# Fitting a minibinder to a bacterial helical surface

The starting design is a 94-residue minibinder that lays its second and third helices against a mostly helical patch on its target, a bacterial large polyvalent protein-associated domain-containing protein. The target sequence may be just one domain of that protein.

Target: MIPYQTKSKKLSGTSYGEVMRNAFAVYDEVKKKTKRRPYIRSAYFKKDKVFFDYFREHLFQKLPKERVRRLKYFKAACELVKNSKLGPIEKIESFEKKEVLYRFSGLTAEKDLFYIQIKEDRKKRLYFMSCFPETK

Starting design: QEEKLKISKSAVKQMEKIAKGAGTFEKFLIEIEIALFENAKSDKIHELIEKTFKSTLKAVKKGFPGASPEKQKKEFLKLLKSKSKVVSDEEYKQ

Predicted complex (target, then binder):
Amino acid sequence: MIPYQTKSKKLSGTSYGEVMRNAFAVYDEVKKKTKRRPYIRSAYFKKDKVFFDYFREHLFQKLPKERVRRLKYFKAACELVKNSKLGPIEKIESFEKKEVLYRFSGLTAEKDLFYIQIKEDRKKRLYFMSCFPETK
Amino acid sequence: QEEKLKISKSAVKQMEKIAKGAGTFEKFLIEIEIALFENAKSDKIHELIEKTFKSTLKAVKKGFPGASPEKQKKEFLKLLKSKSKVVSDEEYKQ
């Protein structure tokens, strides 16, 4: 599967605070475009809403170094959700919970490979769960 | 049983400056979280920061919904300090 090529560079910053502030600016722009719950309409999911309201909670479960690594890809991840019609590289279905976890691949403007994960719950609502670089 | 998060007096002053400078409660929360993590010494402290921060935020949202940003910031700091152990800068370095 060919990864979606974004126009977004990795977020700048060398310190935890710099990267966190830059990522929050991206999140804040998503939030400003919505009235209640932050979301992006997905090209792949036929303009269905992909919600971001739990993003900060999932982020804060990681150690600061891992947060920085992941957040550098957040702008490119948002662009991928909005614009990519390319299918997921992986689907993991839970028949017991009636949930699906989708993994999509993308490239930053610098050609760095990254992934996003989107969860579809039993009511068919979509949630942005994580973004992260190609790693072990 | 559970250990309280230690916060230096200089970190408290830093957080008070953040409260004066942040225009929204969300901006304030991000800067406070950054300050706490940048002052942390170990991975164990990171988990305690997360627990304390989340508990404080939940309490402010429950107790002061719809309050002004200034009120929410003040109450957040008050509760954060009460859920923590404020120590001198000398004690904190030890």

All structures here are computer models, and effects on binding are predicted from them rather than measured.

Binder helix 2 sets I30 against target F24, I34 against target Y16, G17, M20 and R21, and F37 against target Y16, P64 and R67. Helix 3 covers target F60, L63 and P64. Binder glutamates form salt bridges around these contacts: E26 with target K31 and R56, E31 with target R21, and both E33 and E50 with target R67.

Every mutation is in the binder. Each variant is built on the current lead, the best design so far, and compared with it.

## The hydrophobic center and its edges

Q: What does D43W do on helix 3?

A: Predicted affinity falls sharply. Binder D43 rests against L63 in a target loop, and with tryptophan there the binder has no reliable modelled placement. A hydrophobic ring beside a leucine sounds reasonable, but it may be too bulky for this spot. The starting design stays.

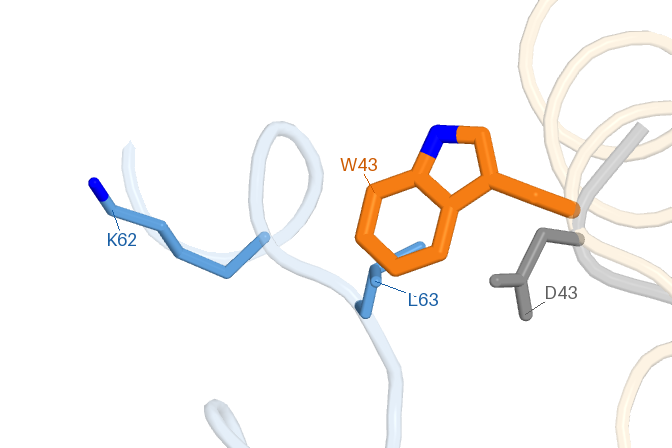
D43W laid onto the earlier pose near target K62 and L63, with the old side chain gray, the new one orange and target residues blue. These views use one predicted model apiece and draw its polar contacts as dashes; some don't hold up in repeat predictions, and the text doesn't count them.

Q: How does I30K, on helix 2, fare?

A: It brings a large fall in predicted affinity and is dropped. Isoleucine offers target F24 a nonpolar surface, whereas the lysine variant yields no dependable complex. The likely cost is partly burying a charge against that ring.

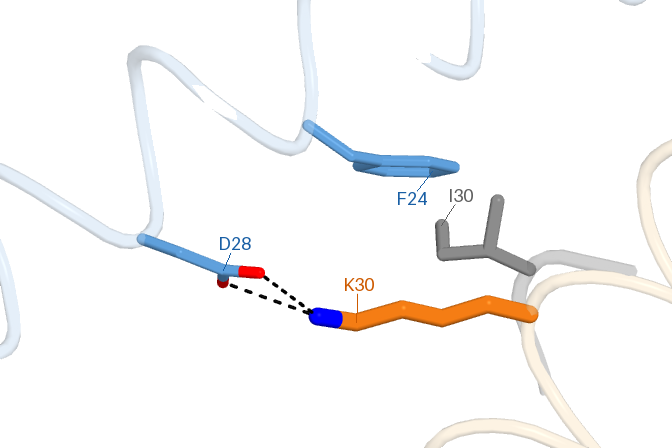
I30K beside target F24 and D28.

Q: What about D43I, back on helix 3?

A: Predicted affinity again falls steeply, so D43 stays. The model cannot settle on a placement, leaving any contact with target L63 unknown. Isoleucine is much smaller than tryptophan, so bulk alone is a poor explanation for both results. Aspartate's charge, or its support of the binder's local structure, may matter more.

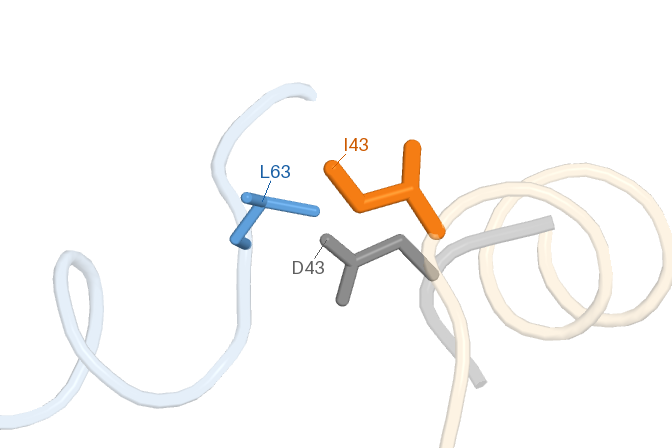
D43I laid onto the earlier pose, next to target L63.

Q: What happens with I34M on helix 2?

A: Predicted affinity falls a long way, and the mutation is discarded. Binder I34 nestles among target Y16, G17, M20 and R21, where glycine's lack of a side chain allows a close approach. Methionine leaves the docking uncertain, which suggests that a long, flexible chain cannot stand in for a compact, branched one.

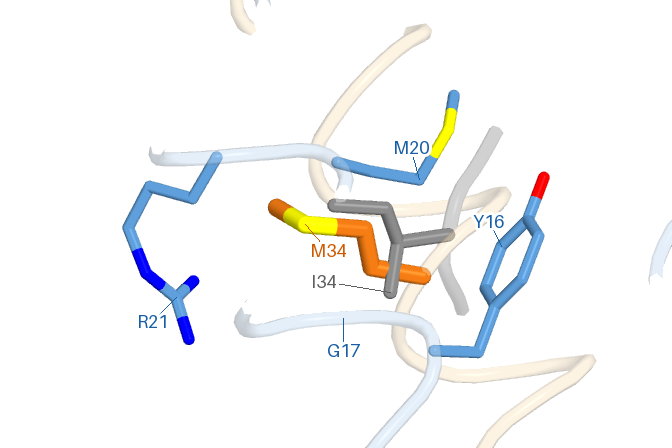
I34M among target Y16, G17, M20 and R21.

Q: And E38F, one turn along the same helix?

A: The result is a steep fall in predicted affinity, so E38 is retained. The glutamate hydrogen-bonds to the backbone of target G17, which a phenylalanine side chain cannot do. Losing that anchor may be why the variant finds no convincing position.

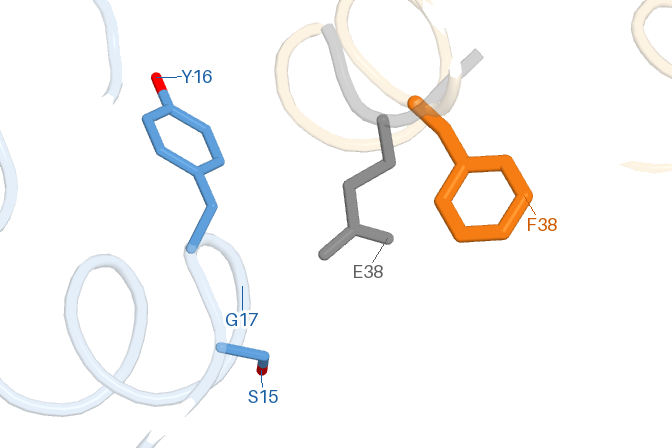
E38F overlaid on the earlier pose, with target S15, Y16 and G17.

Q: What does the neighboring mutation, F37I, do?

A: Predicted affinity rises sharply, and this variant becomes the current lead. Isoleucine keeps phenylalanine's packing against target Y16 and P64 but gives up target R67. Elsewhere, binder K27 now meets target F24, binder E47 meets target L63, and binder E26 no longer sits close to the like charge of target D28. A smaller hydrophobic side chain plausibly lets both helices seat better.

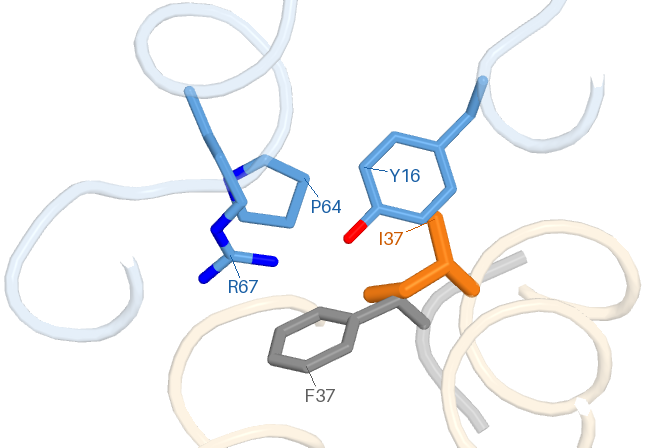
F37I with target Y16, P64 and R67.

## Around target F60 and F24

Q: What comes of combining E33N, H46Q, E47K and L79I, across helices 2, 3 and 4?

A: Predicted affinity rises, and all four join F37I in the current lead. Binder N33 keeps the hydrogen bond to target Y16 and the packing on target F60. It stops packing against that tyrosine and trades the salt bridge with target R67 for a hydrogen bond.

Binder Q46 only grazes target P64, where histidine packed against it. Binder K47 lies on target L63 as glutamate did, and position 79 has no lasting target contact either way. Meanwhile, binder L29 gains target F60, and binder I30 gains target M20 and F55. This broader hydrophobic contact could explain the rise, but this variant alone cannot credit any one mutation.

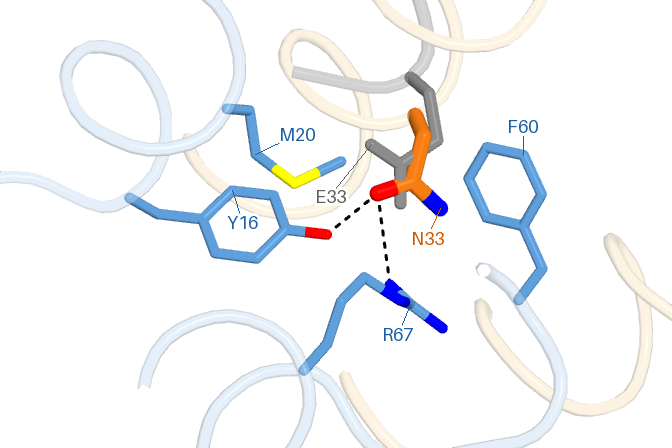
E33N with target Y16, M20, F60 and R67.

Q: How does K27T on helix 2 compare?

A: Predicted affinity falls, and K27 stays. The lysine sits near the like charge of target R21, but it also lies against target F24, which threonine hardly reaches. Binder L29 loses target F60, and binder I30 loses target M20 and F55. The packing offered by lysine's long carbon chain seems to outweigh the repulsion.

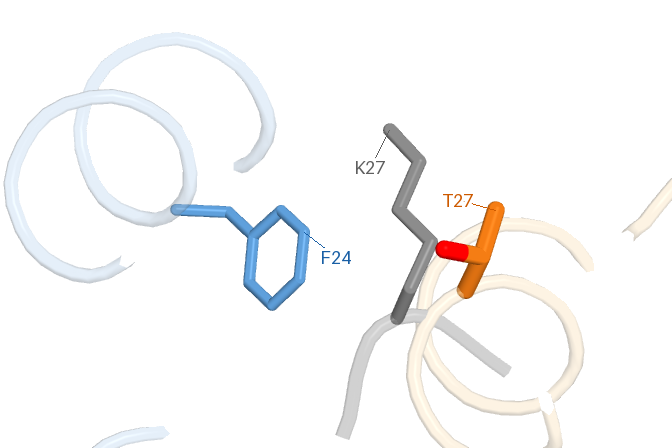
K27T next to target F24.

Q: What is the effect of I45E on helix 3?

A: Predicted affinity is essentially unchanged, and the mutation is not carried forward. Neither side chain holds a contact with the target. Binder E26 picks up packing against target R56, with no evident benefit.

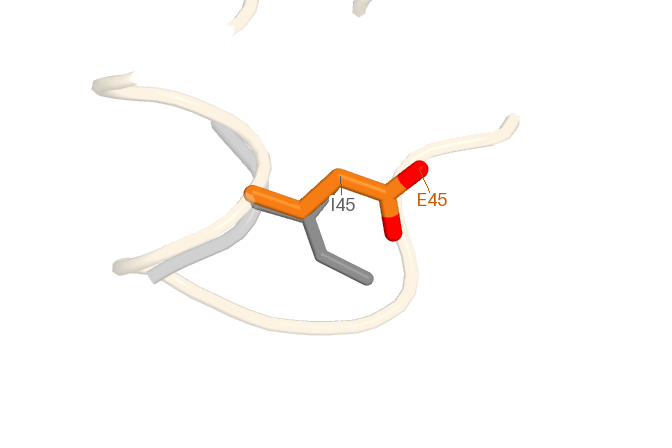
I45E, with no target residue near enough to be drawn.

Q: What does N33M do on helix 2?

A: Predicted affinity falls heavily, leaving the current lead in place. Asparagine hydrogen-bonds to target Y16 and R67 while touching F60, and the methionine variant cannot be placed with confidence. Methionine could in principle suit the aromatic neighbors, but this site appears to need a polar partner for the tyrosine and arginine.

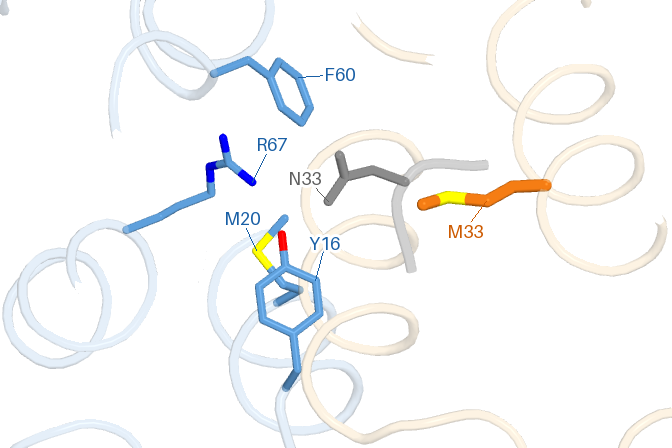
N33M laid onto the earlier pose, with target Y16, M20, F60 and R67.

Q: How about I34F, one residue along?

A: A large fall in predicted affinity follows, and I34 is kept. Isoleucine's fit over target G17 and its neighbors gives way to an uncertain complex. Both methionine and phenylalanine are hydrophobic, so shape is the likelier constraint here.

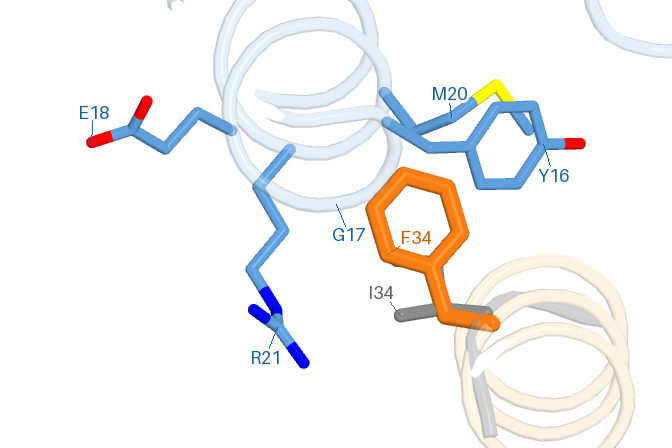
I34F overlaid on the earlier pose, among target Y16, G17, E18, M20 and R21.

Q: Where does K27N leave the design?

A: Predicted affinity falls, so the variant is set aside. Asparagine still packs against target F24, binder E26 joins it there, and binder K54 gains a hydrogen bond to the backbone of target F60. However, binder L29, I30 and E50 lose target F60, F55 and L63, respectively. Touching the ring is evidently not enough: both replacements at position 27 disturb packing farther along helix 2, which lysine may help maintain.

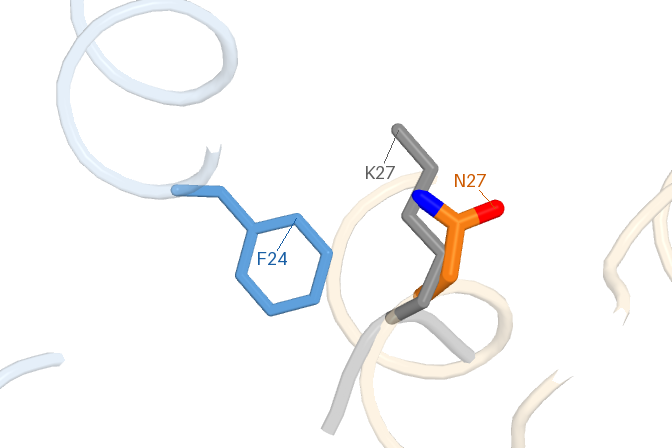
K27N beside target F24.

## The charged rim and the face of helix 2

Q: What follows from E26Q on helix 2?

A: Predicted affinity falls sharply, and E26 remains. In the current lead the glutamate rests on target Y27, whereas glutamine packs against target R56 and hydrogen-bonds to it. Binder Q46 gains target P64, but binder K27 leaves target F24 and R21, and binder L29 leaves target F60. Removing a negative charge near a basic surface may shift the helix, though the contacts do not fully explain so large a fall.

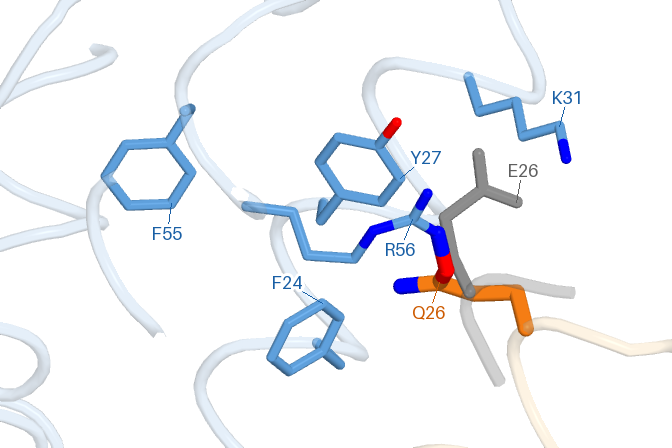
E26Q with target F24, Y27, K31, F55 and R56.

Q: What do E26L, Q46R, E50L and K61W do together on helices 2 and 3?

A: Predicted affinity falls far below that of the current lead, and none is kept. Beforehand, binder E26 touches target Y27 and binder Q46 brushes target P64. Binder E50 packs on target L63 and P64 and forms a salt bridge with R67, while binder K61 pairs with target E57. The variant has no trustworthy arrangement to compare. Removing those charge pairs is a plausible cause, but the mutations' effects cannot be separated.

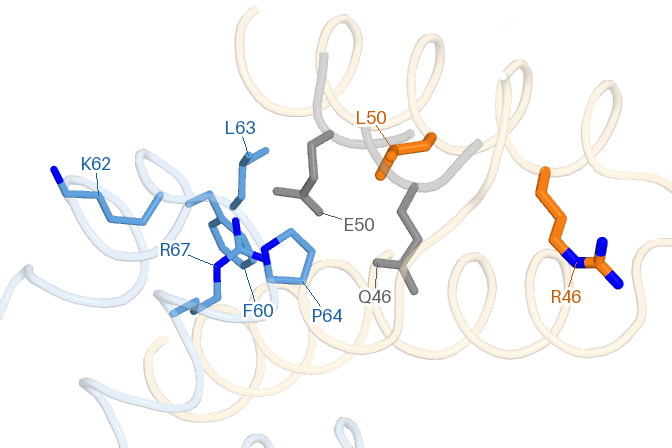
E50L and Q46R laid onto the earlier pose, near target F60, K62, L63, P64 and R67.

Q: What happens when N33E restores the starting residue?

A: Predicted affinity falls, so N33 stays. Glutamate keeps the hydrogen bond to target Y16 and the contact with target F60, and regains its packing on the tyrosine and its salt bridge with target R67. Yet binder L29 loses target F60 and binder I30 loses target M20 and F55, the very contacts that arrived with E33N and its companions.

This reversal isolates position 33 and shows that asparagine contributes in its own right. Its shorter side chain probably lets helix 2 sit closer while still satisfying its polar partners.

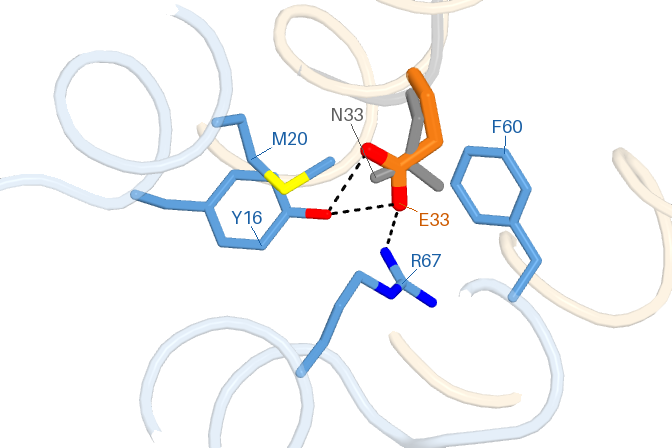
N33E with target Y16, M20, F60 and R67.

Q: How does the combination of E26D, E31M, K54I and K61I fare on helices 2 and 3?

A: It produces a steep fall in predicted affinity and is discarded. Binder D26 keeps target Y27, adds F24 and forms salt bridges with target K31 and R56. Binder I54 packs on target F60 as lysine did, and binder L29 gains target R56.

Against that, binder M31 loses the salt bridge to target R21, and binder I61 loses the one to target E57, only skimming R56. Binder I30 also parts from target M20 and F55. The new charge pairs apparently fail to repay these losses, though no single mutation can be blamed.

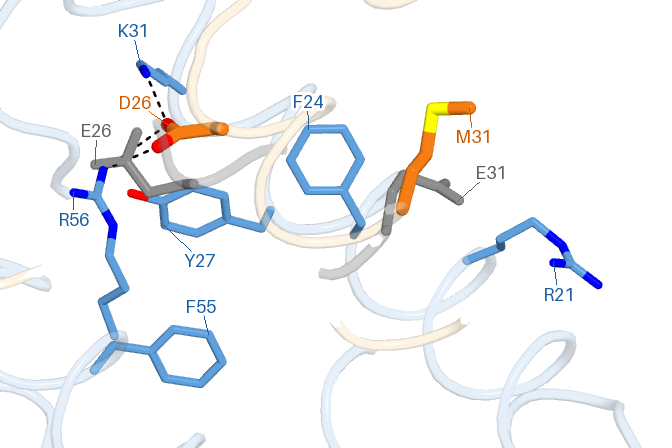
E26D and E31M with target R21, F24, Y27, K31, F55 and R56.

Q: What does I30M do on helix 2?

A: Predicted affinity rises, making this the current lead. Methionine keeps contact with target M20 and F24 and exchanges target F55 for R21. Binder E26 gains target F24, and binder K27 is no longer close to the like charge of target R21. Binder K54 switches from packing on target F60 to hydrogen-bonding with the backbone of target F60 and K62. Lysine and methionine are both long and flexible, so their opposite results at position 30 suggest that the site accepts length if it is nonpolar.

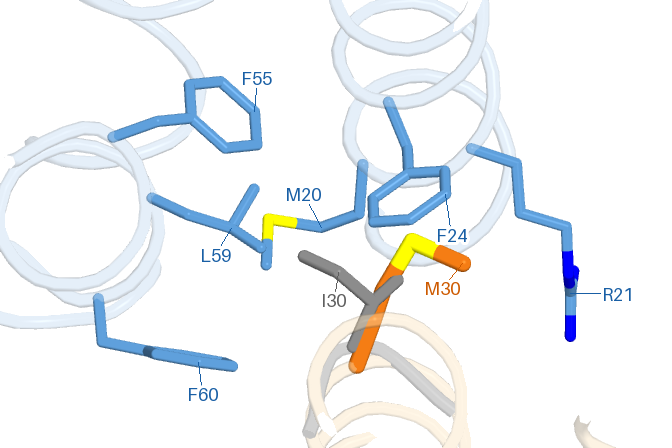
I30M with target M20, R21, F24, F55, L59 and F60.

## The interface as a whole

The best design carries I30M, E33N, F37I, H46Q, E47K and L79I. Its predicted affinity is far above that of the starting design, and its interface is modelled with confidence.

Final design: QEEKLKISKSAVKQMEKIAKGAGTFEKFLMEINIALIENAKSDKIQKLIEKTFKSTLKAVKKGFPGASPEKQKKEFLKILKSKSKVVSDEEYKQ

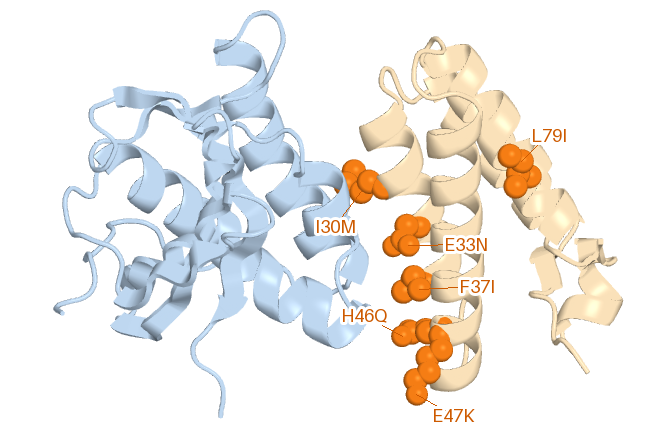
The final complex, with the target pale blue, the binder pale orange and side chains that differ from the start as orange spheres.

The predictions favor a closely fitted hydrophobic stripe on binder helix 2: methionine at 30 against target M20, R21 and F24, isoleucine at 34 over target G17, and isoleucine at 37 against target Y16 and P64. Within that stripe, they prefer a short, polar asparagine at 33 for target Y16 and R67. Binder L29's contact with target F60 is worth watching, since it disappears in several variants with lower predicted affinity.

Around this center, the predictions favor keeping binder E26, K27, E38 and D43. Binder E31, E50 and K61 also look worth keeping for their salt bridges to target R21, R67 and E57, respectively, although that evidence comes only from combined mutations. The models disfavor phenylalanine at binder positions 34 and 37, methionine at 33 and 34, a positive charge at 30, and hydrophobic replacements for the acidic residues at 38 and 43.